Our target was human CHCHD7, coiled-coil-helix-coiled-coil-helix domain-containing protein 7. The site in question was a largely helical surface, with a few loop residues alongside.

Here is the target's sequence: MPSVTQRLRDPDINPCLSESDASTRCLDENNYDRERCSTYFLRYKNCRRFWNSIVMQRRKNGVKPFMPTAAERDEILRAVGNMPY

We began with this 123-residue nanobody: EVQLVESGGGLVQPGRSLTLSCAASGFTFSSYAMGWYRQAPGKQRELVAAIMSGSVLYADSVKGRFTISRDNAKNSIYLQMNSLRPEDTALYYCAKPEVTWAYIRDEVGMDYWGQGTQVTVSS

A model of the two together, with the target as the first chain:
Amino acid sequence: MPSVTQRLRDPDINPCLSESDASTRCLDENNYDRERCSTYFLRYKNCRRFWNSIVMQRRKNGVKPFMPTAAERDEILRAVGNMPY
Amino acid sequence: EVQLVESGGGLVQPGRSLTLSCAASGFTFSSYAMGWYRQAPGKQRELVAAIMSGSVLYADSVKGRFTISRDNAKNSIYLQMNSLRPEDTALYYCAKPEVTWAYIRDEVGMDYWGQGTQVTVSS
């Protein structure tokens, strides 16, 4: 099994890594003023909601891996047309 | 509907031990990563320990002293805190993400929080 650190940073496992990093960076840059970072938090939440809906759909249909790989996610986002988060 | 209830906090002397508990309800407990976070007055809330799918993660400041564990039959996580120091004084929170696959190292990935239990370490 990959280490916990490798799993947390693996783009094939975590689809919202850049959104998470952007939220944390905003807090660091704004003296942890959460209100100034609400837009970043919303994008991160929407990212998780979107990919969770895809995971649930793939689980129902038996499509593995349930979390699409980074390459598969790029294709899904292109097909959507507009960024969903 | 999601509820997280911490308990076990208190006032203790340096070098002593405490066990914190978090009772969870309103969701399929075994499917989610969960974590303990703490916030001292005037400081940022920080990760203490997280437990997911057979793996654990600790903050560097607590490695070797604190142990997180999970009991799915009781819908609870625990934090065994040994060799307590004054700098461990904080309000300790139990938290969970909304999704089962979330990145849990930082607090921004956690969506549901308990009310917290106070731990005070002083002479």

Every structure and every verdict on binding came from a prediction, and none was measured. Residues were numbered sequentially along each chain, not by an antibody scheme. Each trial modified the best design so far, which I'll call the incumbent. At first that was the starting nanobody, which the model could not place on the target with confidence.

Trial 1 was V99F+W101Q, both in the binder's CDR3 loop, and afterwards the binder was predicted to bind more loosely. One substitution enlarged a small hydrophobic side chain, and the other traded an indole ring for an amide. Neither design had a reliable pose, so contacts could not explain the result.

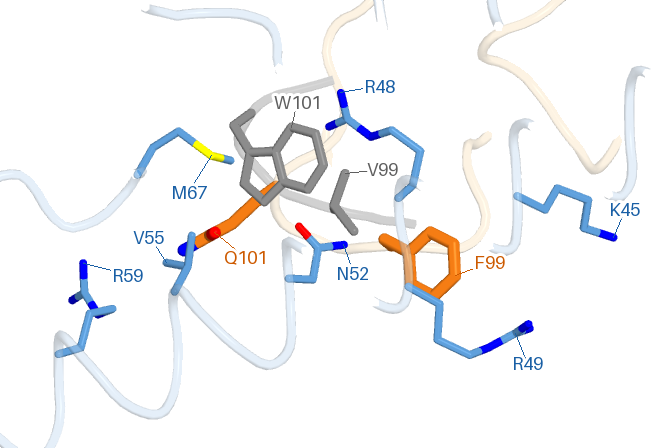
V99F+W101Q, with old side chains in gray, new ones in orange and target residues, including Arg48, Asn52 and Val55, in blue. In every panel, a dashed line is a polar contact in that particular model; the text follows the consensus of the predictions, so the two can differ.

After S55W+V99F in trial 2, the binder was expected to hold on about as tightly as the incumbent. This time a pose emerged. Trp55, in CDR2, lay against the target's Val4 and Leu8, while Phe99 met its Arg48, Arg49 and Asn52. These plausible contacts did not explain the lack of improvement, and the starting design stayed.

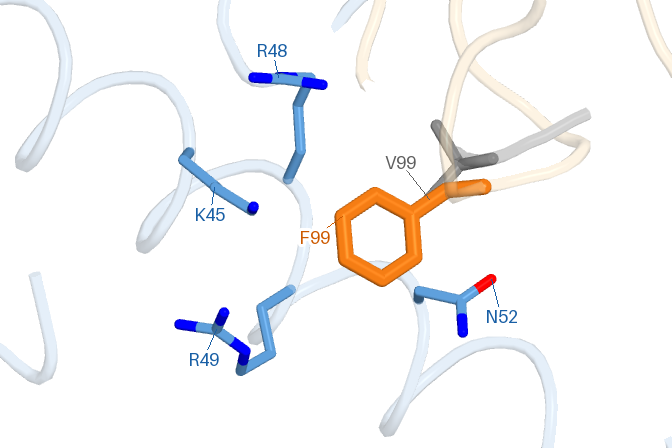
V99F beside target residues Lys45, Arg48, Arg49 and Asn52.

Trial 3 brought V99Y+I104Y, and all told, this variant was predicted to bind far more strongly. The formerly unplaced CDR3 now rested Tyr99 on the target's Arg48, Arg49 and Asn52, and Tyr104 on its Tyr44 and Arg48. Aromatic rings can lie flat against arginine, and tyrosine's hydroxyl tolerates polar surroundings, which may be why the pair suited this patch. Neither substitution could be credited alone, and both were carried forward.

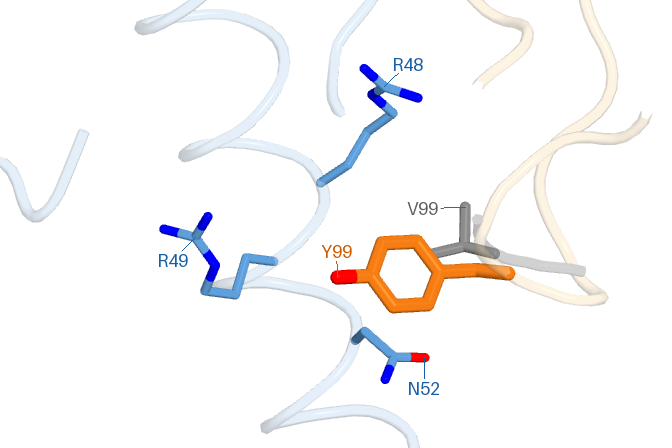
V99Y with the target's Arg48, Arg49 and Asn52.

With T100L in trial 4, computed binding weakened sharply. The binder's Thr100 had only grazed the target's Arg59, yet with leucine there the model no longer settled on a pose. Perhaps a larger, greasy side chain was a poor neighbour for that positive charge. Threonine stayed.

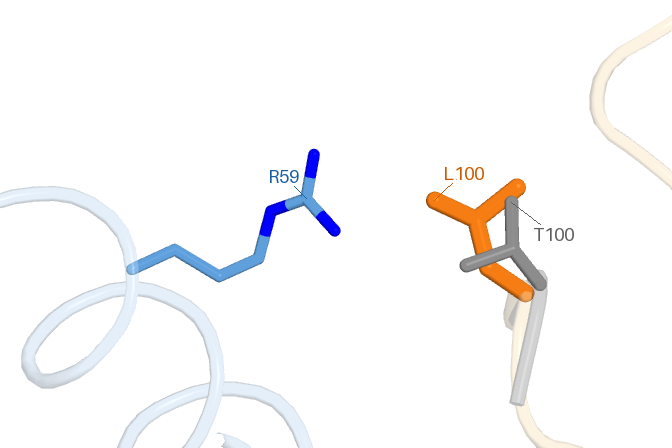
T100L and the target's Arg59.

In trial 5, the Y99R+Y104I variant was, by the model's reckoning, a far weaker binder than the incumbent. Both rings that had touched the target's Arg48 were gone, and the pose became uncertain. Arg99 might also have been repelled by the target's arginines, though the paired change left that untested.

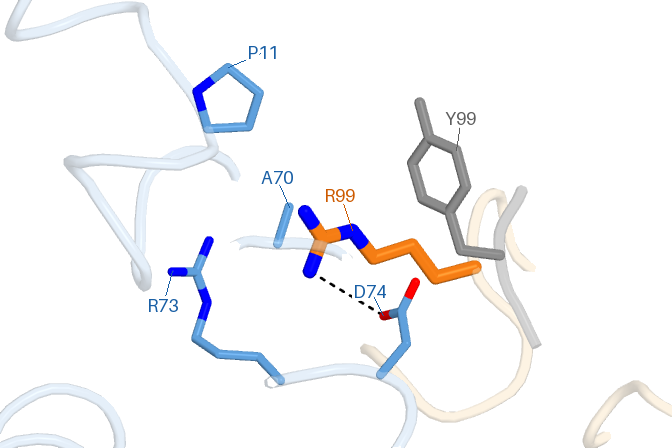
Y99R, with the earlier binder overlaid on the variant's pose, near the target's Pro11, Ala70, Arg73 and Asp74.

After Y99W+Y104I, trial 6, the predicted hold was much looser. The tyrosine contacts again gave way to an unreliable placement. Keeping an aromatic residue at binder position 99, at least as tryptophan, was apparently not enough with isoleucine back at 104.

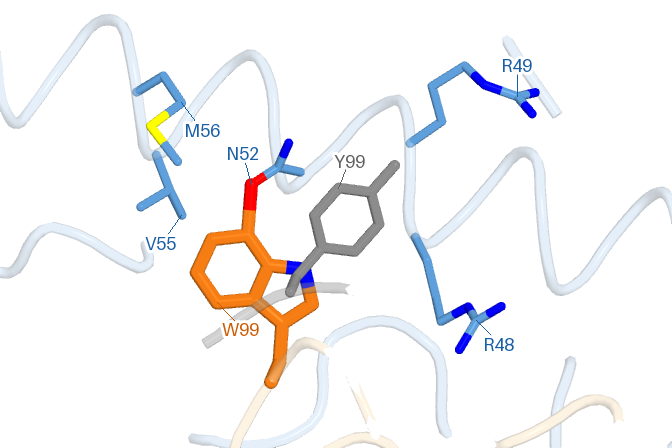
Y99W among target residues Arg48, Arg49, Asn52, Val55 and Met56.

Trial 7 was Y99K+Y104I, after which the binder was modelled as holding on far more loosely than the incumbent. A flexible cation and a branched hydrocarbon replaced the rings, and no dependable pose remained. Trials 5 to 7 all removed Tyr104, making its loss a natural suspect, but each also changed position 99. The incumbent kept both tyrosines.

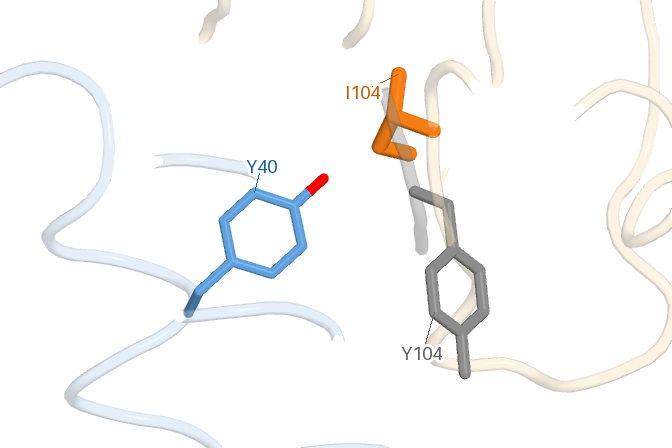
Y104I near the target's Tyr40, with the earlier binder overlaid on the variant's pose.

Trial 8 was T100D, and overall the variant was computed to bind far more strongly. Where threonine had scarcely reached the target's Arg59, Asp100 formed a salt bridge. Further along the loop, Tyr104 gained hydrogen bonds to the target's Asn14 and the backbone of Pro15, suggesting that the charge pair helped seat CDR3 as a whole. This variant became the incumbent.

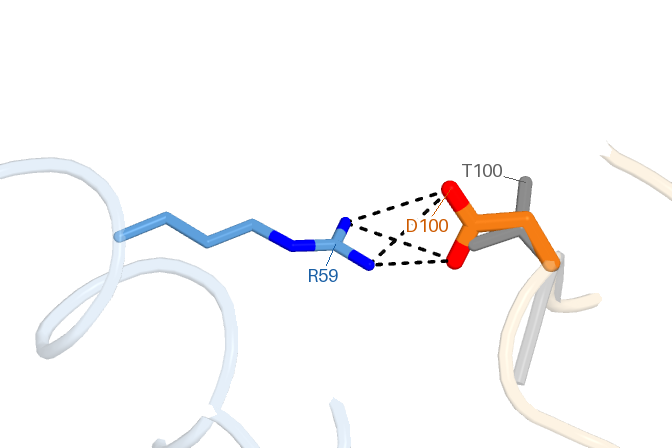
T100D beside target residue Arg59.

With D100Q in trial 9, predicted binding fell steeply. Glutamine, polar but neutral, lost the salt bridge and found no lasting partner. The binder picked up some packing elsewhere, but its Trp101 lost a hydrogen bond to the target's Asn52 and contact with Val55, and its Tyr104 lost the bond to Asn14. Taken with threonine and leucine, this pointed to negative charge as the useful property. Asp100 was retained.

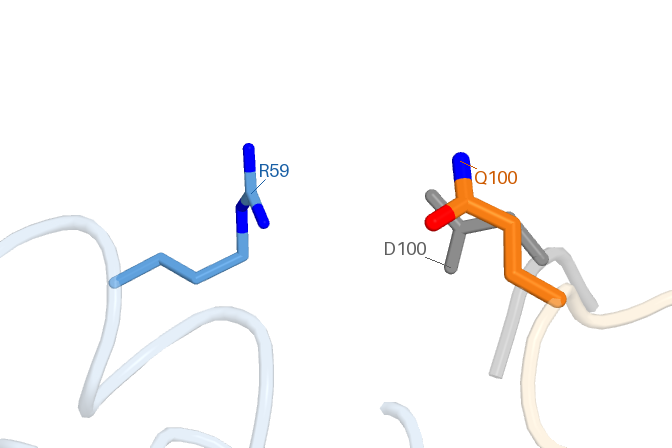
D100Q beside target residue Arg59.

The model judged trial 10's W101Y variant a far weaker binder than the incumbent. The binder's Trp101 had nestled among the target's Pro15, Arg48, Asn52, Val55 and Met67, hydrogen bonding to Asn52. With tyrosine, the complex could not be placed reliably. Presumably the smaller ring could not reproduce the indole's reach and bonding geometry, and tryptophan stayed.

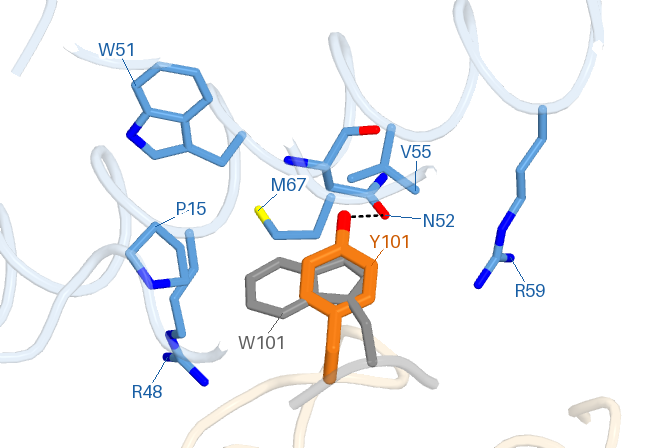
W101Y among target residues including Pro15, Trp51, Asn52, Val55 and Met67.

After R105F in trial 11, the binder was predicted to bind tighter. Its Arg105 had merely brushed the target's Thr5 and Leu8, whereas Phe105 packed against Leu8, probably a better match for that nonpolar side chain. The binder's Tyr104 and Asp106 also gained packing on the target's Cys16 and Tyr44 respectively, although its Leu57 let go of Val4. Phe105 was carried forward.

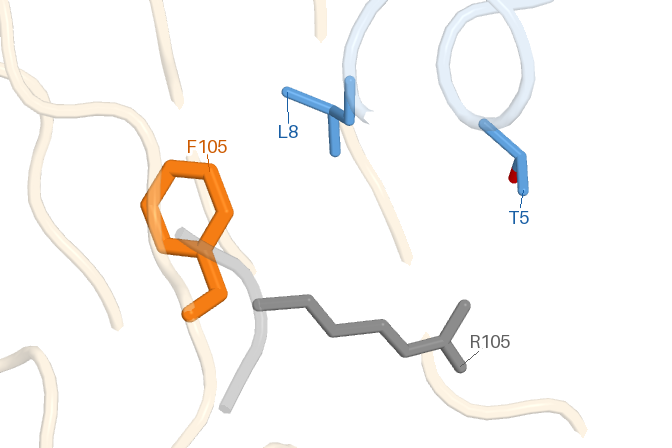
R105F with the target's Thr5 and Leu8.

Following D106T in trial 12, the binder was expected to grip about as tightly as the incumbent. Its Asp106 had hydrogen bonded to the target's Ser20 and Tyr44, while threonine only skimmed Ser20 and Thr24. New packing between the binder's Tyr104 and the target's Leu17 may have compensated, or those bonds may have contributed little. The incumbent kept Asp106.

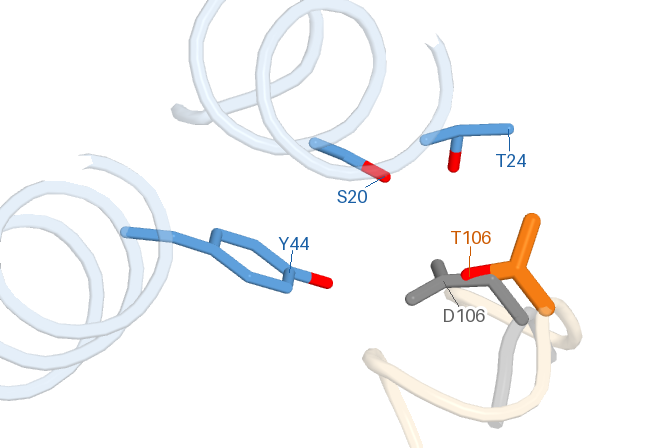
D106T near target residues Ser20, Thr24 and Tyr44.

Trial 13 was Y104W, and on balance its predicted binding was about the same. Tyr104 had lain against the target's Asn14, Cys16, Tyr44 and Arg48; tryptophan instead covered Asn14 and Pro15 and hydrogen bonded to Tyr44. The binder gained contacts through Tyr103 and Val108 but lost some through Trp101 and Phe105. It looked like an even exchange, and Tyr104 remained.

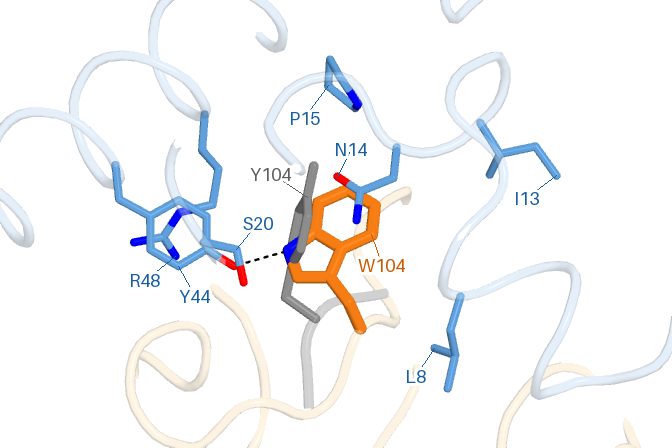
Y104W with target residues including Asn14, Pro15, Tyr44 and Arg48.

With Y103N in trial 14, computed binding improved slightly. The binder's Tyr103 had leaned on the target's Leu8, whereas the smaller asparagine made only glancing contact with Leu8 and Asn14. The contacts did not account for this small gain, but the substitution was kept.

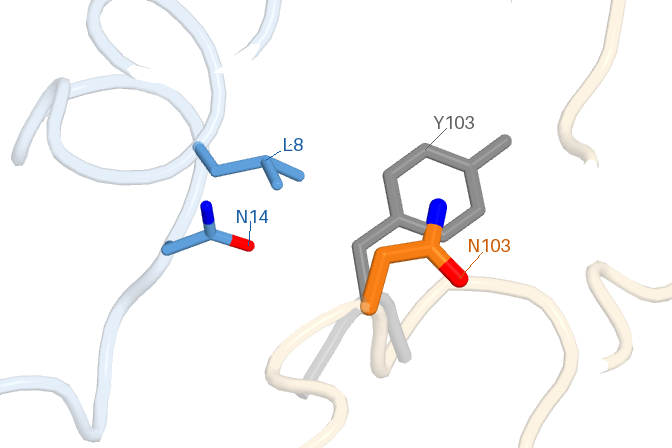
Y103N near the target's Leu8 and Asn14.

That left V99Y+T100D+Y103N+I104Y+R105F as the best design overall, with a confidently modelled interface and far stronger predicted binding than the start.

Here is its sequence: EVQLVESGGGLVQPGRSLTLSCAASGFTFSSYAMGWYRQAPGKQRELVAAIMSGSVLYADSVKGRFTISRDNAKNSIYLQMNSLRPEDTALYYCAKPEYDWANYFDEVGMDYWGQGTQVTVSS

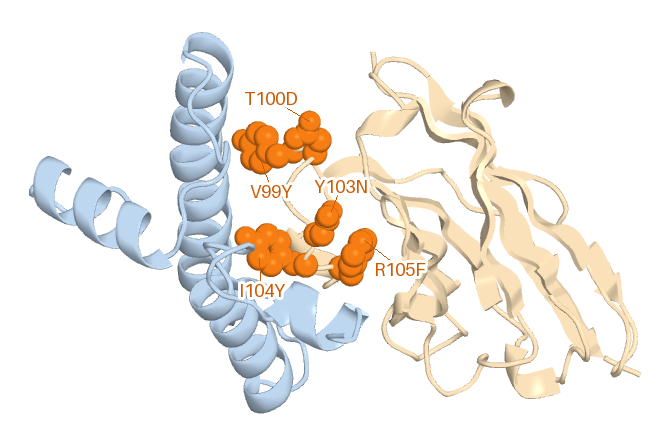
The whole final complex, with the target in pale blue, the binder in pale orange and side chains that differ from the start as orange spheres.

So what did this target want from a binder? The predictions favored a CDR3 that met an arginine-rich surface with aromatic rings and negative charge. The clearest cases were Asp100, paired with the target's Arg59, and Trp101, spread across Pro15, Trp51, Val55 and Met67 and bonded to Asn52. Tyrosines at binder positions 99 and 104 were favored together around the target's Arg48, with tryptophan tolerated at 104. Phenylalanine at 105 suited the target's Leu8, while position 103 needed no ring and 106 accepted threonine.

The final model also paired the binder's Glu107 and Asp111 with the target's Arg34 and Arg48, and set CDR2 against Val4 and Arg7, though no trial isolated those contacts. What the predictions disfavored was an uncharged residue at binder position 100, a smaller ring at 101, and giving up the tyrosines at 99 and 104 together.